Client: Which surface of the target does this nanobody cover?

Consultant: A mostly helical face of an HD domain-containing protein from the PVC group, where a hydrophobic patch lies beside charged residues and a polar loop. All structures and binding outcomes here are computed predictions, not measurements.

Client: The target sequence is: MSIRNSISDSMKAYFGTDLRRINHALKVLEYSEEILKKEKADRDIVIAAAILHDIGIPNAEKKYNSASGKYQEIEGPPVARRIMDQLEIQSKVSDHVCRIIANHHSGKNIDTPEFRIIWDADLLVNIPEEMDLSDKNSIKAFVDNVFRTKTGKNIARNSFN

The starting nanobody is: QVQLVESGGGVVQPGRSLRLSCAASGSIGIVNEKGWYRQAPGKQRELVASISGSDGTTNYADSVKGRFTISRDNSKNTMYLQMNSLKPEDTAVYYCYAEYYARVDAPDDDGYDYWGQGTQVTVSS

This is the structural model for those sequences.
Amino acid sequence: MSIRNSISDSMKAYFGTDLRRINHALKVLEYSEEILKKEKADRDIVIAAAILHDIGIPNAEKKYNSASGKYQEIEGPPVARRIMDQLEIQSKVSDHVCRIIANHHSGKNIDTPEFRIIWDADLLVNIPEEMDLSDKNSIKAFVDNVFRTKTGKNIARNSFN
Amino acid sequence: QVQLVESGGGVVQPGRSLRLSCAASGSIGIVNEKGWYRQAPGKQRELVASISGSDGTTNYADSVKGRFTISRDNSKNTMYLQMNSLKPEDTAVYYCYAEYYARVDAPDDDGYDYWGQGTQVTVSS
């Protein structure tokens, strides 16, 4: 509970007036918490990763003029680590959160329950932003083939049907 | 397979406008970033403009800020580059690109860049 509020406040301070990115992170957090009700995973890792997964975007844009997934995966972990160290988060939690962020677009080299939850939660937010919701067949194919948790799939089927 | 097709290039006088289009087909997936590069004769390819897939944030090269506008229409799977106040130094082949992730036919294979064939823009008096 206090980890949730502390990390959220730090994320909001980092993004500043970028309400779009703040709101995206909070939506991912809400879906992650919903998935956690039915999937066995470390709550602190999931909460921290959900809030911080896009924290690399400002540095990626500043340094490379691009928010490409590879730049986010490079720039995110150092920022996330600094925030979590300042909040005195245990290294076991912060190490795993940084691994999730380093792989959150590529989806490789990590397959933990916590990572699967973040992967699905992020997709749940992105589908209505990036896909044509009237194309039900494409949505169904995407959900069936790309989601990594049973609970994430069920949420998507109920939300976008 | 993903195909990106540019249109809207041509020959125009300085100060005029052009609108480039990039239609995407053959993909079921989430786009992480998409945009436009250009390559002038004898120069390296350079970023012109991009849109982030996750939040719609736009980025522009310094040389085009205030003159060019990138936009998208997800219902048509198309993005656009509005190029105003064109200058001779804007003469180049313009390429659209898209970085896909979380695709149906490559569900855990992110970071693939797909490129169009290019469309010529020539600004001359």

Numbering runs sequentially along each chain. Mutations are always in the binder, made on the best design so far, the parent.

Glu33 in CDR1 hydrogen-bonds to target Ser66 and Ala67, and Ala102 in CDR3 rests against target Phe142. Does Glu33 to Leu with Ala102 to Ser improve predicted binding?

Consultant: No, it declines sharply, and no reliable pose emerges. Leucine cannot make glutamate's side-chain hydrogen bonds, a plausible cause, though either mutation could be responsible.

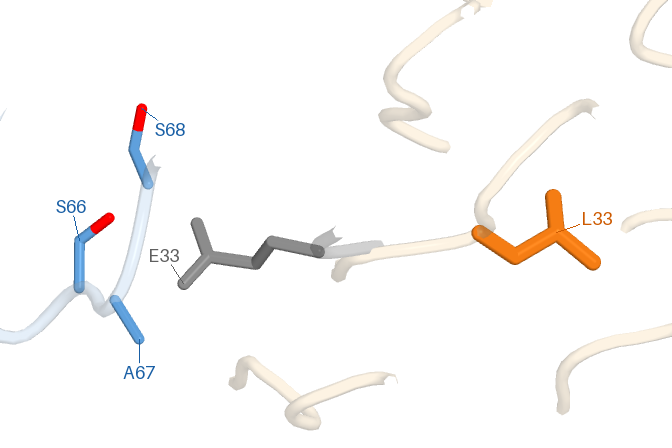
Glu33 to Leu, overlaid on the parent's pose, with the old side chain gray, the new orange, and target Ser66, Ala67 and Ser68 blue. These views use one predicted model apiece and draw its polar contacts as dashes; the text goes by what most predictions agree on, which may be fewer bonds.

Client: Gly29 grazes target Met131 and Phe142, while Ile30 nestles against both and their neighbours. Is modelled binding gained or reduced with Gly29 to Ser and Ile30 to Thr?

Consultant: Greatly reduced, with no dependable placement. Added polarity may suit this hydrophobic patch poorly.

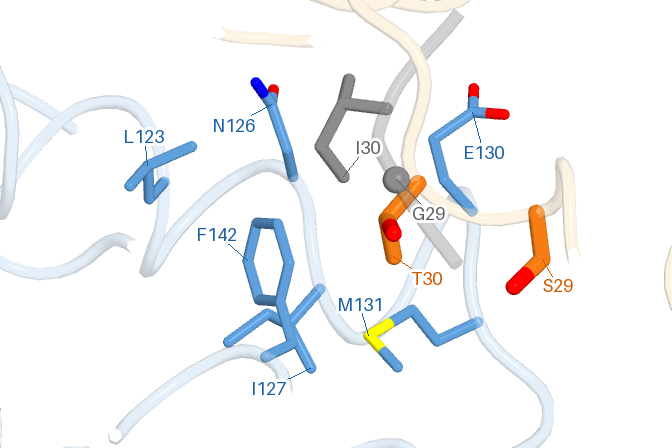
Gly29 to Ser and Ile30 to Thr, with target Ile127, Met131 and Phe142.

Client: Asp110 in CDR3 brushes target Ser106. Is Asp110 to Thr predicted to be favourable or unfavourable?

Consultant: Neither; it looks neutral, so the parent stays. Threonine meets target Lys108 without evident benefit.

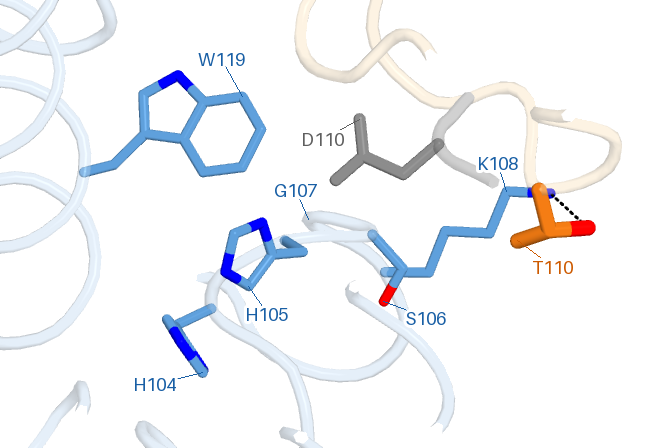
Asp110 to Thr, with target Ser106 and Lys108.

Client: Ile30 occupies the hydrophobic patch, and Asp55 in CDR2 forms a salt bridge with target Arg21. Should we expect looser binding after Ile30 to Leu and Asp55 to Glu?

Consultant: No, tighter, and this becomes the parent. Leu30 contacts target Glu130, Met131 and Phe142, and Glu55 keeps the bridge. New hydrogen bonds join the binder's Val31 backbone to target Glu130 and binder Ser54 to target Asn126. These may outweigh binder Arg72's lost salt bridge to Glu130, but neither mutation earns sole credit.

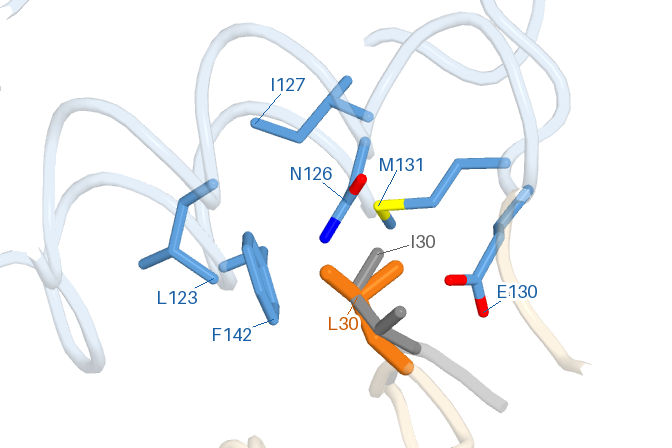
Ile30 to Leu, with target Glu130, Met131 and Phe142.

Client: Ser54 and CDR3's Tyr101 hydrogen-bond to target Asn126; Tyr101 also lies against target Trp119 and Leu123, and Val104 against target Phe142. Do Ser54 to Asn, Tyr101 to Glu and Val104 to Asn improve predicted binding?

Consultant: No, it falls steeply, leaving the pose uncertain. Making two hydrophobic contacts polar probably contributes.

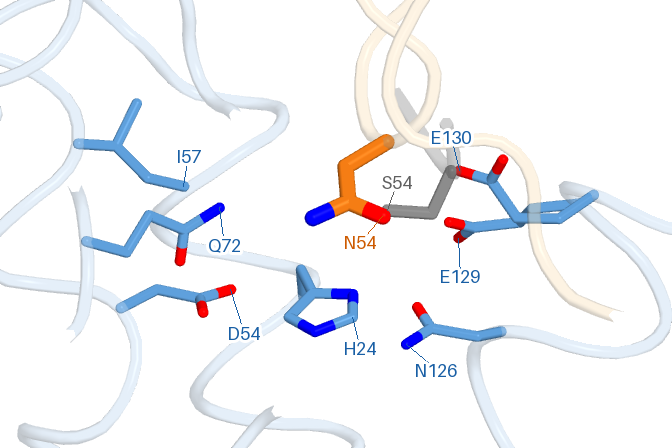
Ser54 to Asn, with target His24, Asn126 and Glu130.

Client: Ser54 bonds to target Asn126 and Glu130, Thr57 bonds to target Arg21, and Asp108 skims target Lys108. Is computed binding gained or reduced with Ser54 to Glu, Thr57 to Tyr and Asp108 to Gln?

Consultant: Reduced. Tyr57 hydrogen-bonds to target Asp18, and Gln108's backbone to Lys108. Glu54 switches to target His24, near target Asp54 and Asp122, whose negative charges may repel it.

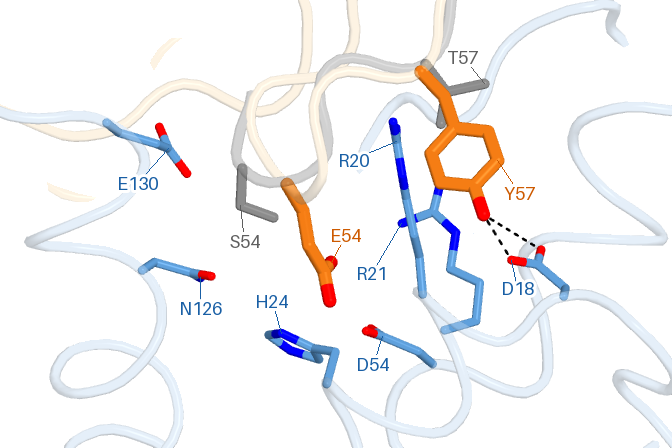
Ser54 to Glu and Thr57 to Tyr, with target Asp18, Arg21, His24 and Asp54.

Client: Ser54 has those same bonds, and Asp110 lightly touches target Ser106 and Lys108. Are Ser54 to Thr and Asp110 to Ser favourable or unfavourable together?

Consultant: Unfavourable, by prediction. Thr54 keeps the Asn126 bond but loses the backbone bond to Glu130, while Ser110 bonds to target His105's backbone. Threonine's extra methyl may fit awkwardly.

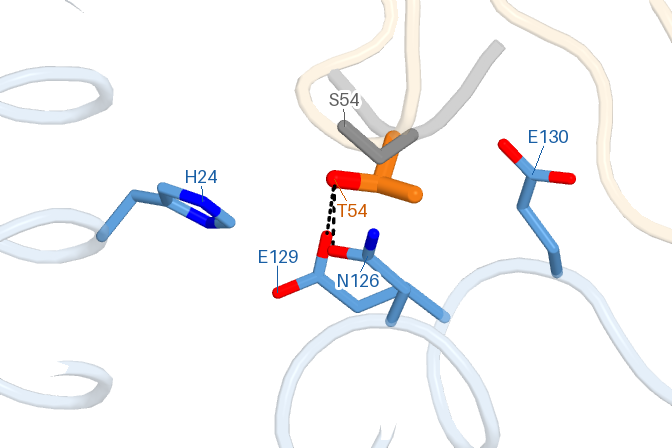
Ser54 to Thr, with target Asn126, Glu129 and Glu130.

Client: Gly53 in CDR2 just reaches target Glu130, as Asp108 does target Lys108. Is weaker binding expected after Gly53 to Thr and Asp108 to Gln?

Consultant: Yes, weaker. Gln108 makes only glancing contacts. Thr53 presses against Glu130, which loses its contacts with binder Leu30 and Val31, suggesting that added bulk displaces CDR1.

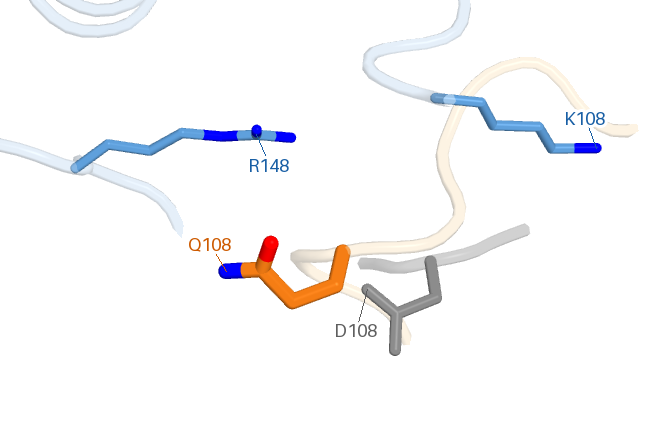
Asp108 to Gln, with target Lys108 and Arg148.

Client: Ile28 sits against target Ser138 and Phe142, and Ala102 also meets Phe142. Do Ile28 to Leu and Ala102 to Leu improve modelled binding?

Consultant: No, it declines. Leu102 adds target Trp119 and Val146, but the pose shifts, Leu28 nearly loses contact and binder Val31's bond disappears. The larger residue at 102 may lever the binder aside.

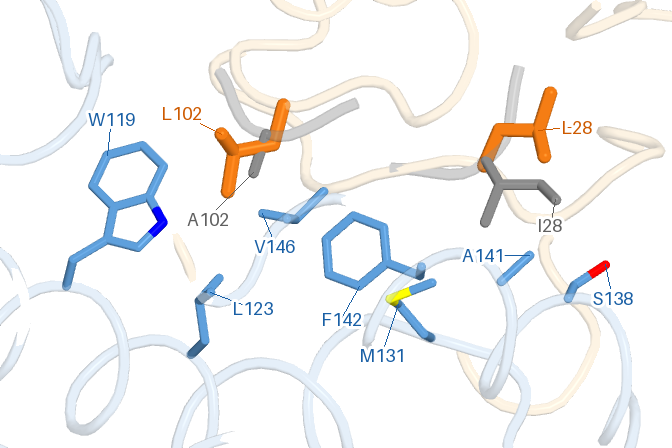
Ile28 to Leu and Ala102 to Leu, with target Trp119, Ser138, Phe142 and Val146.

Client: Leu30 lies against target Glu130, Met131 and Phe142. Is predicted binding gained or reduced with Leu30 to Tyr?

Consultant: Greatly reduced, with no trustworthy pose. A site accepting isoleucine and leucine probably lacks room for the ring.

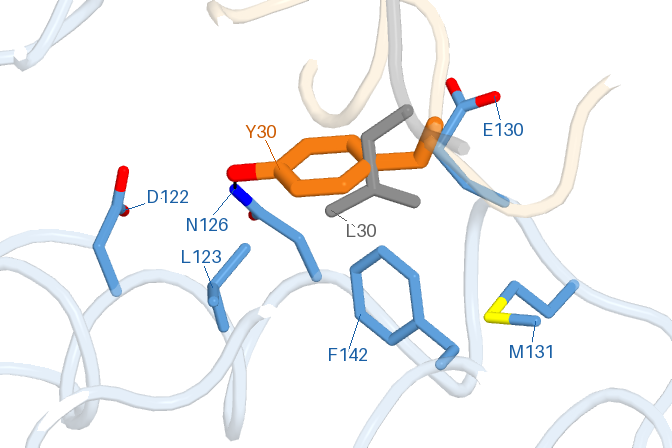
Leu30 to Tyr, with target Leu123, Met131 and Phe142.

Client: Arg103 in CDR3 grazes target Val146. Is Arg103 to Leu favourable or unfavourable in the predictions?

Consultant: Favourable, and it is carried forward. Leucine also only grazes Val146, so local contacts don't explain the gain. Binder Asp109 and Tyr112 now engage target Lys108, perhaps because the loop settles differently.

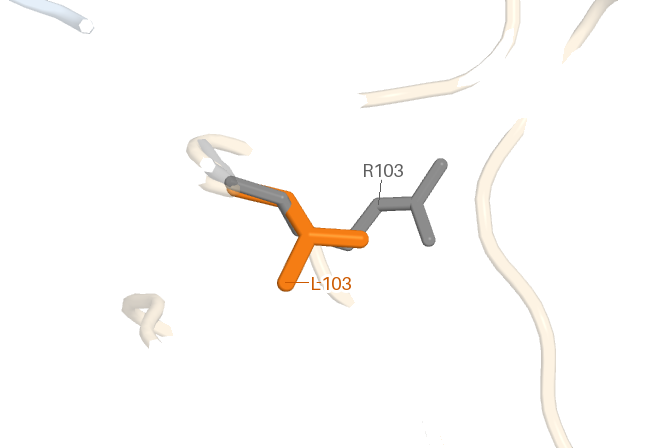
Arg103 to Leu, with no target residue near enough to draw.

Client: Leu30 fills the hydrophobic patch, Asp105 has no steady partner, and Asp108's backbone bonds to target Lys108. Should binding loosen after Leu30 to Gly, Asp105 to Ser and Asp108 to Tyr?

Consultant: Yes, it is predicted to be far weaker, with the pose unresolved. Removing leucine's side chain is the likeliest cause, though it isn't isolated.

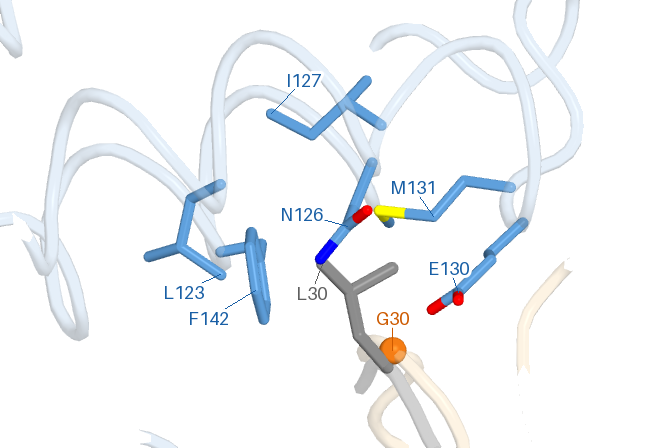
Leu30 to Gly, with target Leu123, Met131 and Phe142.

Client: Ile28 contacts target Ser138 and Phe142, Ser52 lacks a steady partner, and Tyr101 meets target His105, Trp119, Leu123 and Asn126. Do Ile28 to Thr, Ser52 to Thr and Tyr101 to Trp improve computed binding?

Consultant: Yes, and all three join the parent. Thr28 contacts target Met131 and Phe142, and Thr52 brushes target Arg21 and Ala67. Trp101 gives up the Asn126 hydrogen bond but keeps the other contacts and adds target Asp122. Its broader ring may cover this surface better, though the other mutations could contribute.

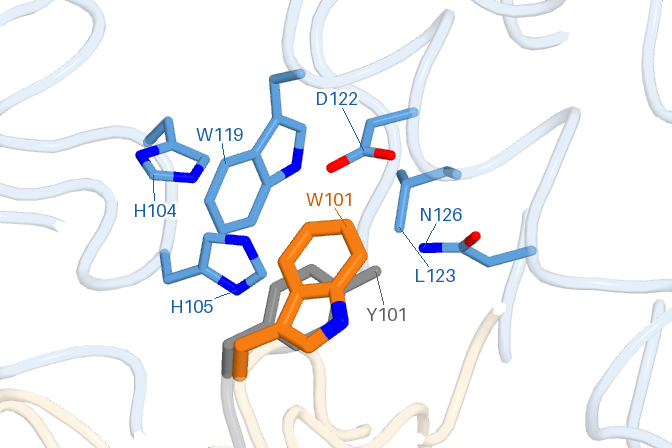
Tyr101 to Trp, with target His105, Trp119, Asp122 and Leu123.

Client: Asp108 bonds through its backbone to target Lys108. Is modelled binding gained or reduced with Asp108 to Ser?

Consultant: Neither; it's about unchanged, and the parent stays. Serine keeps that bond, so the side chain seems to matter little.

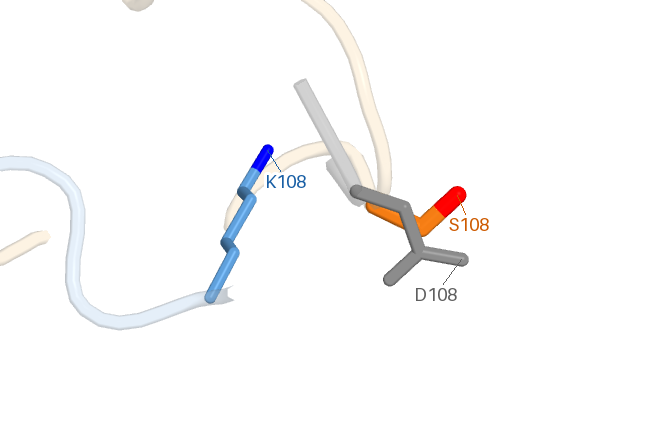
Asp108 to Ser, with target Lys108.

Client: Gly53 skims target Glu129 and Glu130, and Asp105 now hydrogen-bonds to target Asn145. Is the variant with Gly53 to His and Asp105 to Arg favourable or unfavourable?

Consultant: Strongly unfavourable for predicted binding. His53 makes faint contacts, Arg105 has no steady ones, and binder Val31 and Ser54 lose their hydrogen bonds. Crowding at 53 and the lost Asn145 bonds may both count.

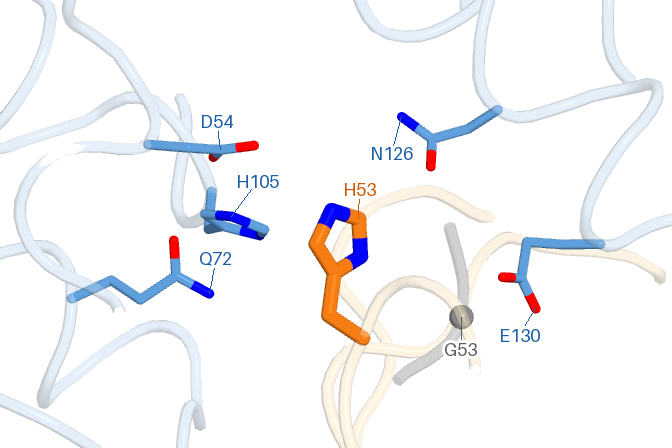
Gly53 to His, with target Asp54, Gln72, His105 and Asn126.

Client: Asp110 just reaches target Lys108. Is the target expected to be held less tightly after Asp110 to Tyr?

Consultant: No, about equally tightly, so aspartate stays. Tyrosine leans on target Ser106 and Lys108, but extra contact here apparently adds little.

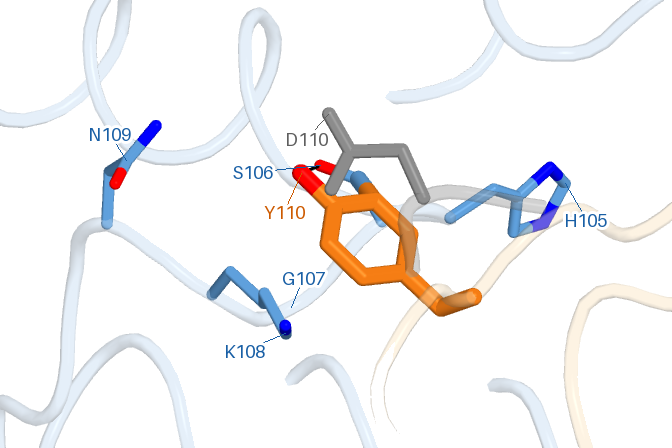
Asp110 to Tyr, with target Ser106 and Lys108.

Client: Gly53 borders target Glu130, Ser54 bonds to target His24 and Asn126, and Leu103 brushes target Phe142, Asn145 and Val146. Do Gly53 to Ser, Ser54 to Gly and Leu103 to Gly improve predicted binding?

Consultant: No, it drops sharply. Ser53 and Gly54's backbone engage Glu130, and Gly103 makes only light contact. Losing the hydrogen bonds of binder Ser54 and Val31 probably hurts, and the new glycines may loosen the loops.

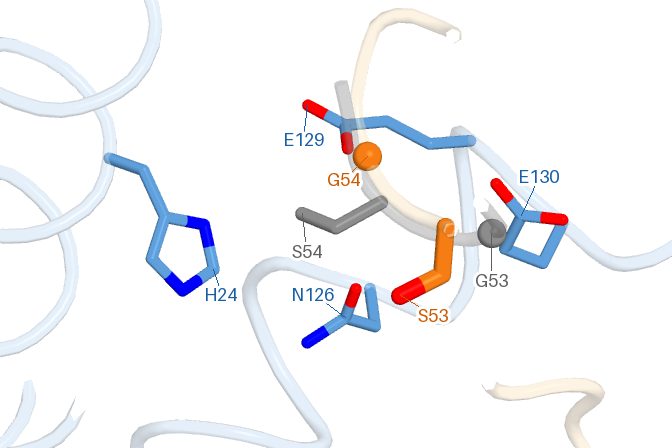
Gly53 to Ser and Ser54 to Gly, with target His24, Asn126 and Glu130.

Client: Asn59 in CDR2 hydrogen-bonds to target Asn65. Is computed binding gained or reduced with Asn59 to Ser?

Consultant: Neither, and the parent stays. Serine bonds to the same partner, which likely explains the tie.

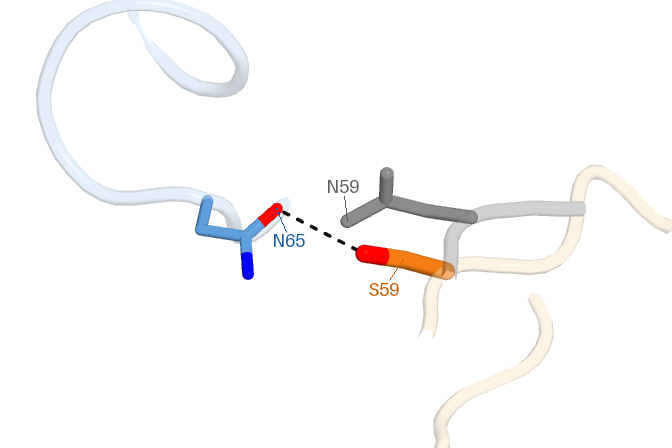
Asn59 to Ser, with target Asn65.

Client: Which design comes out best overall?

Consultant: The one combining Ile28 to Thr, Ile30 to Leu, Ser52 to Thr, Asp55 to Glu, Tyr101 to Trp and Arg103 to Leu. It is predicted to bind far better than the start, with a confidently modelled interface: QVQLVESGGGVVQPGRSLRLSCAASGSTGLVNEKGWYRQAPGKQRELVASITGSEGTTNYADSVKGRFTISRDNSKNTMYLQMNSLKPEDTAVYYCYAEYWALVDAPDDDGYDYWGQGTQVTVSS

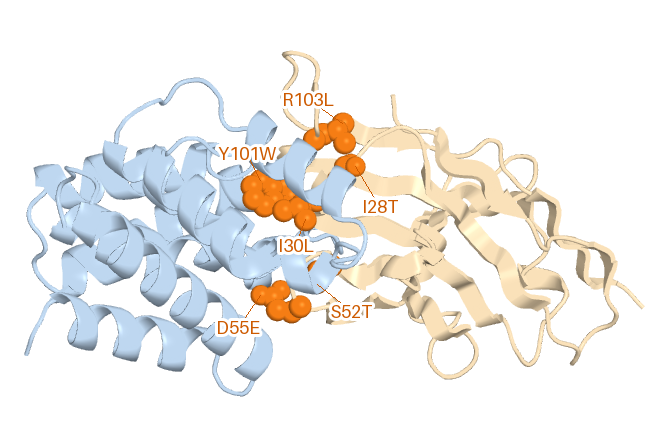
The final complex, with the target pale blue, the binder pale orange and mutated side chains as orange spheres.

Client: What does this target want from a binder?

Consultant: The predictions favour a medium aliphatic residue at binder position 30, against target Met131 and Phe142, and a large aromatic at 101, against target Trp119 and Leu123. Binder Ala102 and Val104 add compact contacts with Phe142, and leucine beats arginine at 103.

Around that core, they favour keeping binder Glu33 and Glu99 bonded to the target's Ser66 to Gly69 loop, and binder Ser54 to target His24 and Asn126. Binder Gly53 seems to leave room for Val31's backbone bond to target Glu130, while positions 59, 108 and 110 tolerate some change.

They argue against tyrosine at 30 and, less certainly because those mutations come in combinations, against glycine or threonine there, bulk at 53 or 102, replacing Ser54, and making the hydrophobic contacts at 101 and 104 polar.